Q: What surface does this minibinder cover on its target, an addiction module antitoxin from unclassified Deltaproteobacteria?

Target: MAAYKIIFDRDVERDLAKIPKKIVKVVLKKTLALGHQPNPSQSLKISGTEGLYRLRAGDYRILYSIDNRSKEITIYHIRHRKDVYRNL

Starting binder: DEEVERLVMFLEQIFADAESEEIREFGRELIELFKEAVREDPDEAYEYAFFFMAVAGRIIRDGPNKDPEEIRATIARTRRRLREYLRQQQQ

A: It covers an edge strand and neighboring helices. The target's Phe8, Val12, Leu16, Leu28 and Leu32 form a hydrophobic patch, bordered by charged residues such as Lys5, Glu13, Lys21 and Lys25. The binder meets it mainly with helices 1 and 3. All structures and binding effects here are computed predictions, not experimental measurements.

Q: Taking the starting binder as the current lead, what does Tyr46→His + Phe50→Tyr + Ala54→Asn do?

A: The calculation strongly disfavors it, and no reliable pose emerges. In the lead, Tyr46 lies against target Lys25, Leu28 and Lys29, Phe50 sits in the hydrophobic patch, and Ala54 touches target Glu13. Added polarity may suit this greasy center poorly.

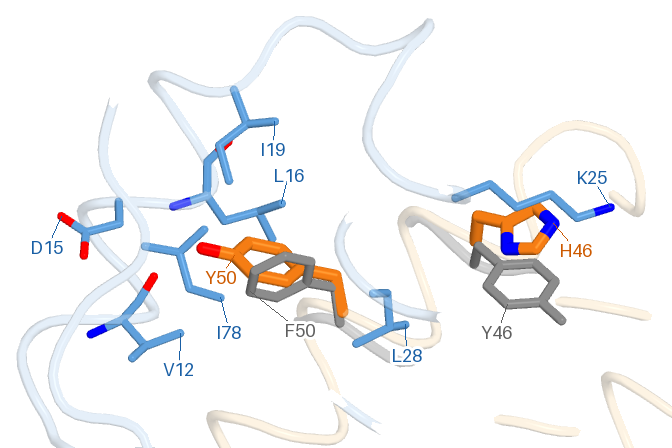
Phe50→Tyr and Tyr46→His overlaid on the lead's pose near target Leu16, Lys25 and Leu28, with old side chains gray, new ones orange and target residues blue. Only one of the repeated predictions is pictured each time, with dashes for its possible hydrogen bonds; the text counts only contacts that most of the models share.

Q: And Tyr46→Glu + Phe50→Leu + Arg61→Ala?

A: This is predicted to be severely damaging, with no dependable placement. Both central rings go, as does Arg61's salt bridge to target Asp9, so the cost cannot be apportioned.

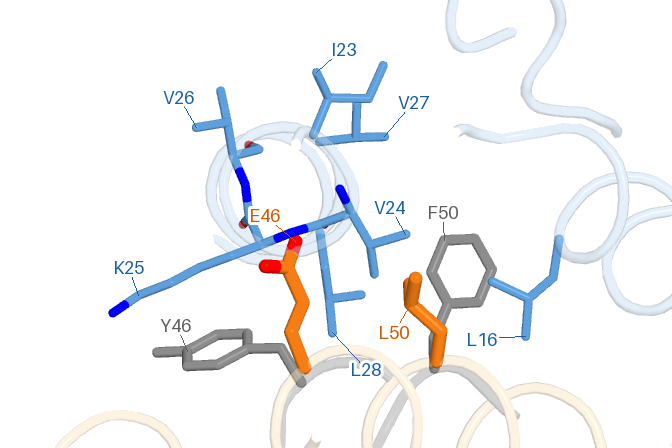
Phe50→Leu and Tyr46→Glu overlaid on the lead's pose near target Leu16, Lys25 and Leu28.

Q: What about Gln13→Lys + Tyr46→Arg?

A: It is heavily disfavored, and its pose is uncertain. Gln13 had touched target Lys5, and Tyr46 target Lys25 and Lys29, so both new positive charges might be repelled.

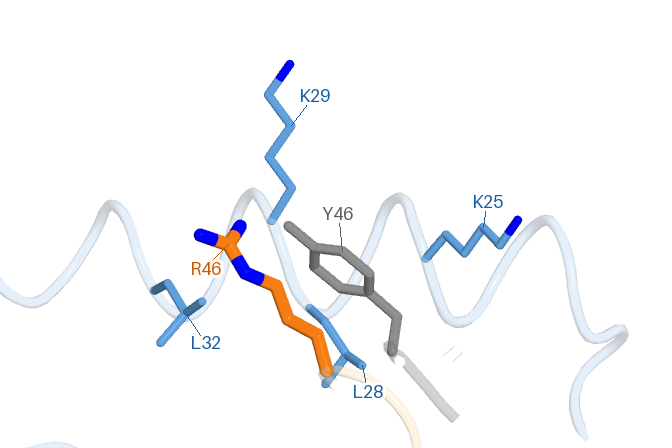
Tyr46→Arg with target Lys25, Leu28, Lys29 and Leu32.

Q: How does Glu3→Phe + Phe51→Trp fare?

A: It is predicted to be tolerated, without gain. Position 3 trades a salt bridge with target Lys25 for packing against Leu28. Trp51 keeps contact with target Leu16 but loses Glu13. The exchanges may cancel out.

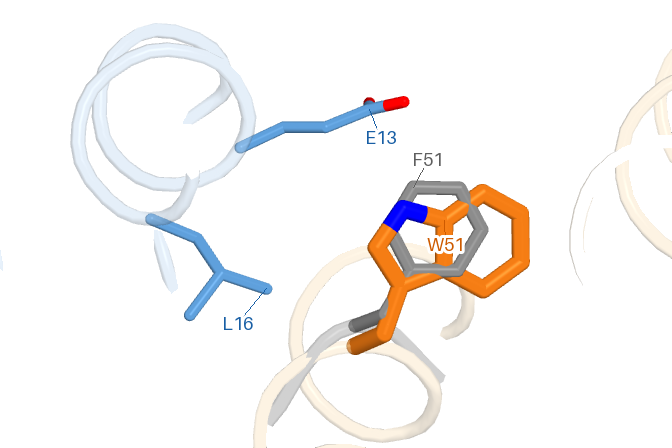
Phe51→Trp with target Glu13 and Leu16.

Q: And Glu3→Trp + Asp17→Gln?

A: The calculation disfavors this sharply and cannot place it reliably. It removes the acids that paired with target Lys25 and Lys5. The previous variant managed without Glu3, so Asp17's loss or tryptophan's bulk may matter more.

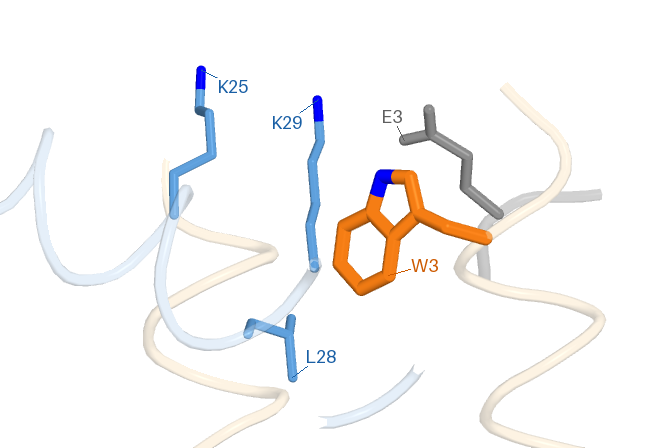
Glu3→Trp with target Lys25, Leu28 and Lys29.

Q: What happens with Asp17→Lys + Arg81→His?

A: Severe damage is predicted, again without a trustworthy pose. Asp17 had paired with target Lys5, and Arg81 with target Glu13. Reversing the first charge and largely neutralizing the second would plausibly break both links.

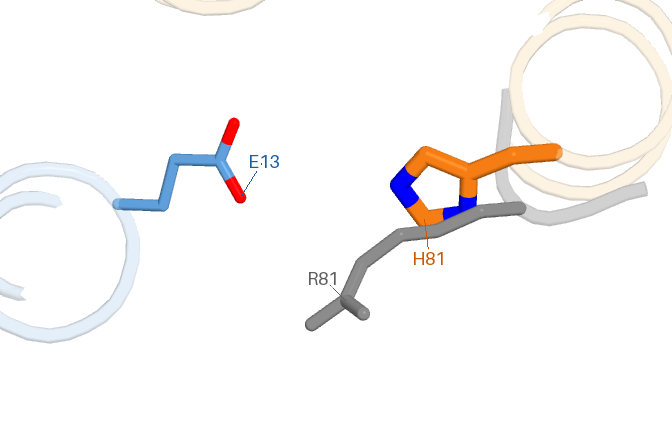
Arg81→His with target Glu13.

Q: What of Phe10→Thr + Glu47→Lys + Arg61→His?

A: It is disfavored. Phe10 rested on target Ile6 and Leu32, whereas threonine only grazes Leu32. Lys47 forfeits the salt bridge to target Lys21, and His61 the one to Asp9. Any of these could contribute.

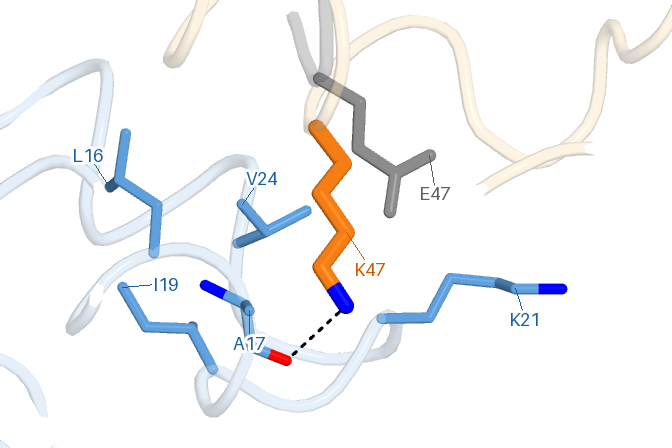
Glu47→Lys with target Leu16, Lys21 and Val24.

Q: And Glu47→Ile + Arg61→Lys?

A: The calculation is indifferent to this pair. Ile47 replaces the salt bridge to target Lys21 with packing on Lys21 and Val24. Lys61 leaves target Ile7 but still pairs with Asp9, suggesting that another long, positive side chain can serve here.

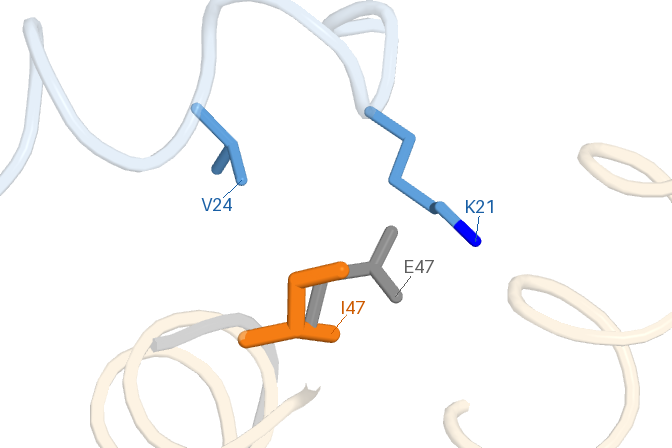
Glu47→Ile with target Lys21 and Val24.

Q: What does Glu47→Ala + Asp62→Glu do?

A: It is predicted to be tolerated, with little change. Glu62 preserves the salt bridge to target Arg10, while Ala47 merely brushes target Leu16 and Val24. Glu47's pairing with target Lys21 appears dispensable.

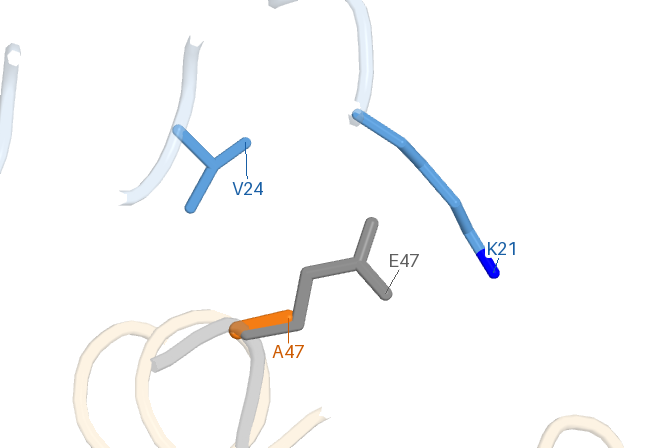
Glu47→Ala with target Lys21 and Val24.

Q: How about Glu3→Tyr + Val55→Arg?

A: This is strongly disfavored and has no convincing pose. Glu3's link to target Lys25 goes, and a long arginine replaces a valine that scarcely reached target Glu13. These contacts do not explain so large a drop.

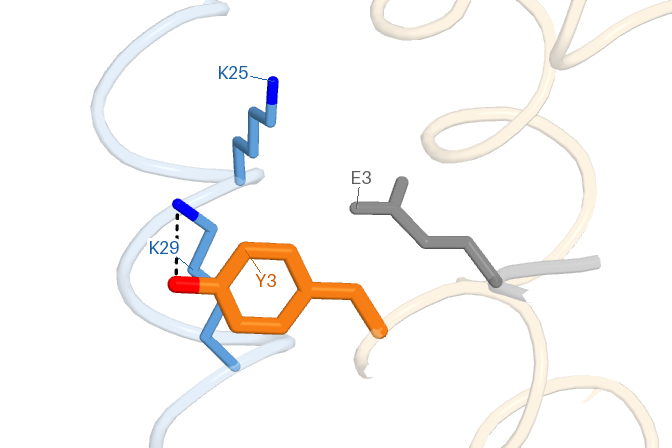
Glu3→Tyr with target Lys25 and Lys29.

Q: And Gln13→Asn + Ala54→Ile?

A: The prediction is essentially unchanged. Ile54 reaches target Phe8 and Val12, beyond alanine's contact with Glu13. The shorter Asn13 nearly loses target Lys5, however, and the binder's Glu47 salt bridge disappears, perhaps offsetting the extra packing.

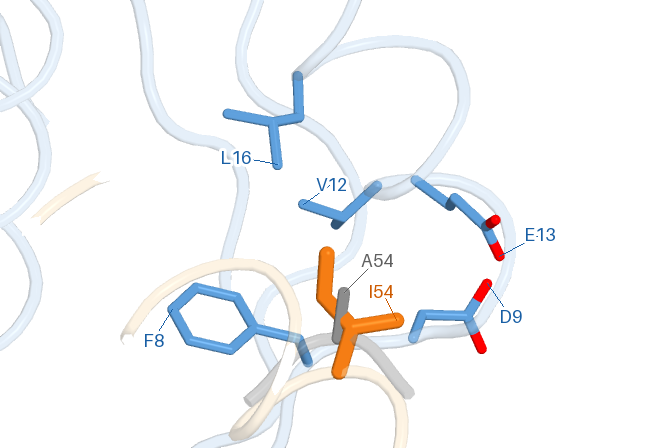
Ala54→Ile with target Phe8, Val12, Glu13 and Leu16.

Q: What about Glu47→Tyr + Ala54→Ile?

A: It is favored by the calculation and becomes the current lead. Tyr47 gives up the salt bridge and lies against target Leu16, Lys21 and Val24, while Ile54 contacts target Phe8, Val12, Glu13 and Leu16. Fuller coverage of the hydrophobic patch probably helps, though neither mutation is tested alone.

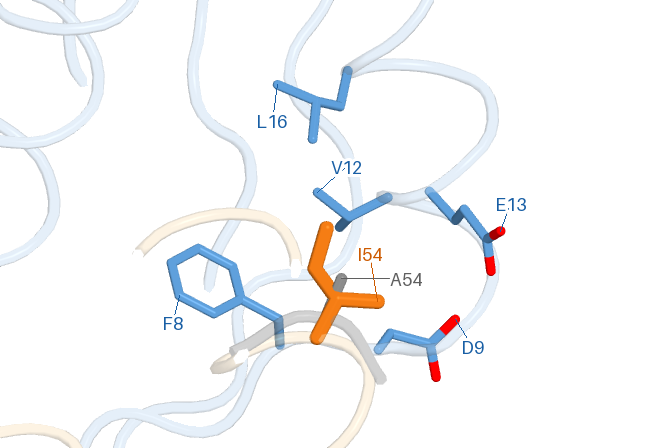
Ala54→Ile with target Phe8, Val12, Glu13 and Leu16.

Q: On that lead, what does Arg61→His + Gln89→Glu do?

A: It is predicted to be damaging. In this lead, Arg61 pairs with target Glu72 and hydrogen-bonds to Thr74; histidine retains only the packing on Ile7. The binder's Gln13 also loses contacts. A new salt bridge from Glu89 to target Lys21 apparently cannot compensate.

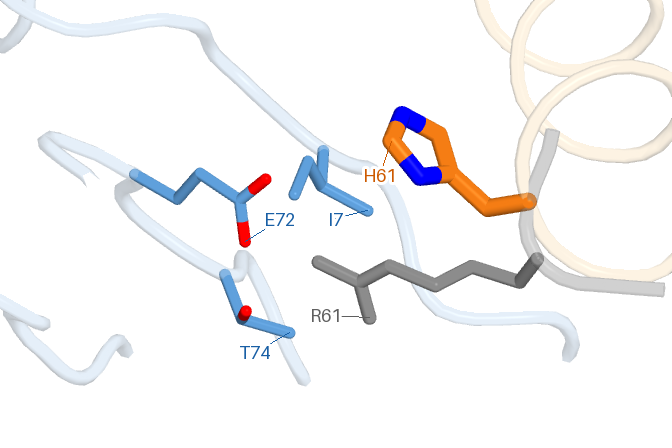
Arg61→His with target Ile7, Glu72 and Thr74.

Q: And Val55→Gln + Gly57→Ser?

A: This pair is predicted to be advantageous, and both mutations join the lead. Val55 had no stable contact, but glutamine hydrogen-bonds to target Glu13. Where glycine hardly reached the strand, Ser57 nestles against target Ile7 and Phe8 and hydrogen-bonds to the Phe8 backbone. Edge strands expose unpaired backbone groups, which likely suits a small hydroxyl.

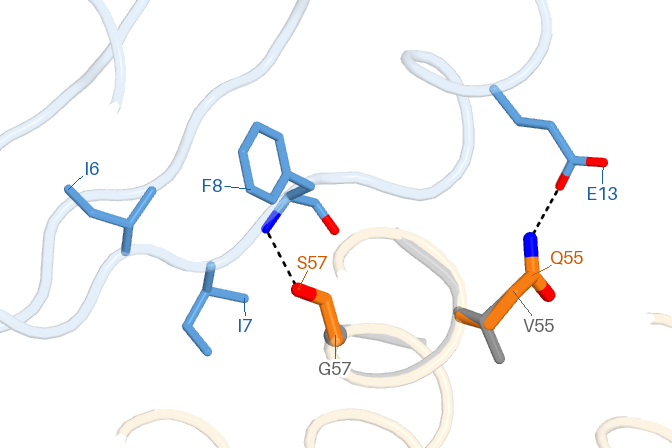
Gly57→Ser and Val55→Gln with target Ile7, Phe8 and Glu13.

Q: How does Asp41→Asn + Glu44→Ser + Arg61→Glu fare?

A: The calculation disfavors it. Position 41 stays clear of the target, and Ser44 loses Glu44's salt bridge to target Lys21. Glu61 drops the hydrogen bond to target Thr74 and brings negative charge near Glu72, a probable repulsion.

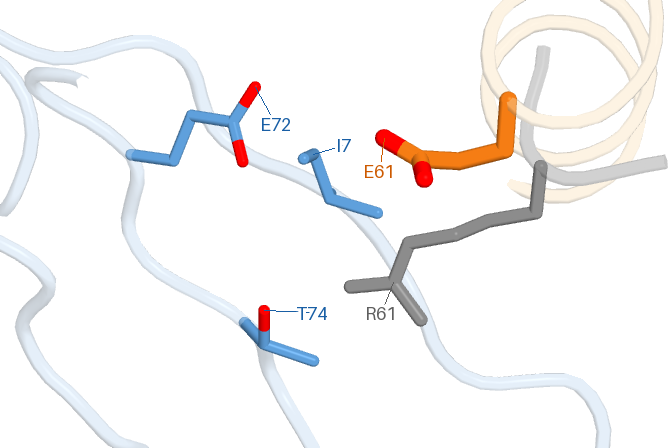
Arg61→Glu with target Ile7, Glu72 and Thr74.

Q: What about Phe10→Asp + Tyr46→Arg?

A: It is predicted to be highly damaging. Asp10 still touches target Leu32, but sets a charge against a hydrophobic side chain. Arg46 loses target Lys29 and sits near the like-charged Lys25, whose salt bridge with binder Glu3 disappears. Both placements look chemically mismatched.

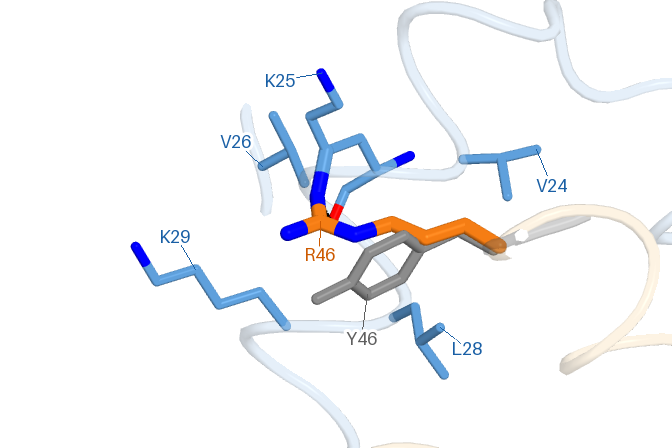
Tyr46→Arg with target Lys25, Leu28 and Lys29.

Q: And Ile14→Glu + Tyr46→Gln + Ser57→Tyr?

A: This variant is strongly disfavored. Glu14 loses isoleucine's contact with target Ile7, and Gln46 keeps target Lys25 but not Leu28 or Lys29. Tyr57 touches target Ile6 and Phe8 without serine's backbone hydrogen bond. The losses probably add up.

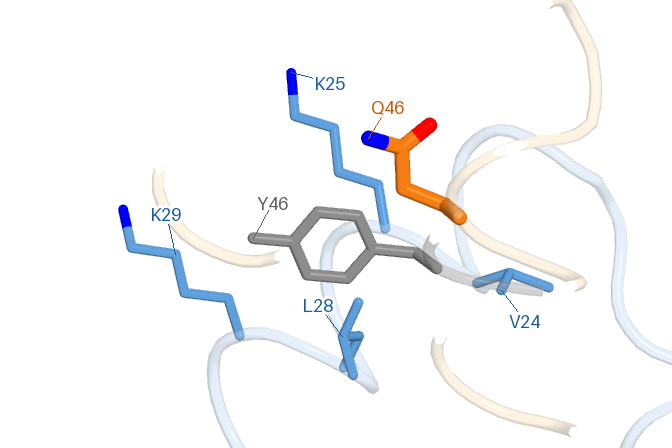
Tyr46→Gln with target Lys25, Leu28 and Lys29.

Q: What does Phe10→His + Tyr47→Leu + Arg81→Lys do?

A: The calculation favors it, making it the current lead. His10 maintains contact with target Leu32, and Leu47 keeps target Leu16 while releasing Lys21 and Val24. Lys81 forms a salt bridge with target Glu13, which Arg81 only skimmed in the preceding lead. That bridge may explain the gain, but its effect is not isolated.

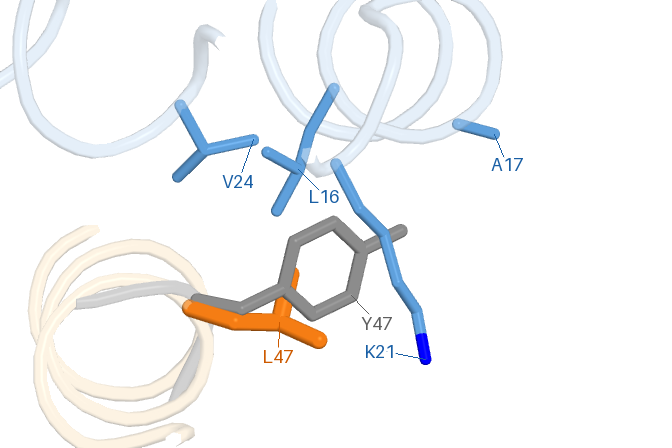
Tyr47→Leu with target Leu16, Lys21 and Val24.

Q: And Leu47→Met + Phe50→Gln?

A: Damage is predicted, so the lead stands. Met47 shifts from target Leu16 to Lys21 and Val24. Gln50 keeps target Leu16 and Leu28 but loses Phe8 and Ile78, and the binder's Phe51 loses its contacts too. A polar amide probably fills this hydrophobic site less well than a ring.

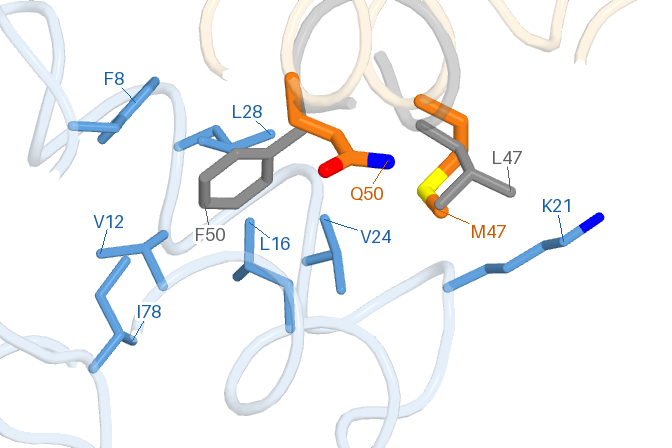
Phe50→Gln and Leu47→Met with target Phe8, Leu16, Val24, Leu28 and Ile78.

Q: Which design comes out best overall?

A: The lead carrying Phe10→His + Glu47→Leu + Ala54→Ile + Val55→Gln + Gly57→Ser + Arg81→Lys. The calculation greatly favors it over the start and models its interface with confidence.

Final binder: DEEVERLVMHLEQIFADAESEEIREFGRELIELFKEAVREDPDEAYLYAFFFMIQASRIIRDGPNKDPEEIRATIARTRRKLREYLRQQQQ

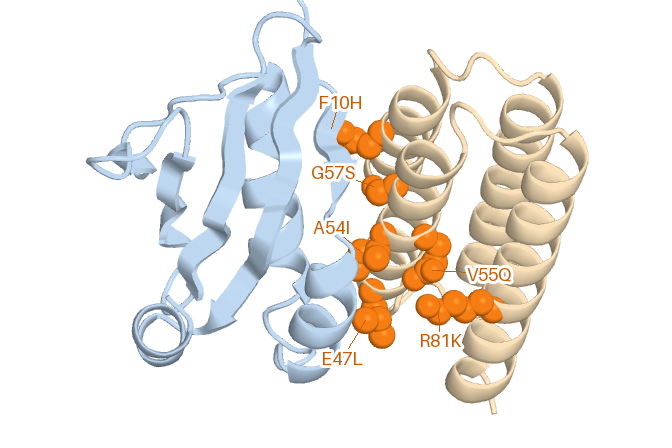
The final complex, with the target pale blue, the binder pale orange and side chains that differ from the start as orange spheres.

Q: What does this target want from a binder?

A: The predictions favor a hydrophobic center on helix 3: Phe50 and Ile54 over the patch around target Phe8 and Leu16, supported by Leu47, Phe51 and Met53, with Tyr46 across target Lys25, Leu28 and Lys29. Every variant replacing Tyr46 or Phe50 is disfavored, though always alongside other mutations. Position 47 is more permissive.

Along the target's strand, they favor hydrophobic Ile14 beside Ile7, a small hydrogen-bonding Ser57 at the Phe8 backbone, and a long, positive side chain at binder position 61. At the rim, they favor acidic Asp17 facing target Lys5, a ring at position 10 against target Leu32, and the donors Gln55, Arg58 and Lys81 around target Glu13. They argue against polar replacements for the central rings, like charges facing each other, and losing the acid at 17 or the positive charge at 61.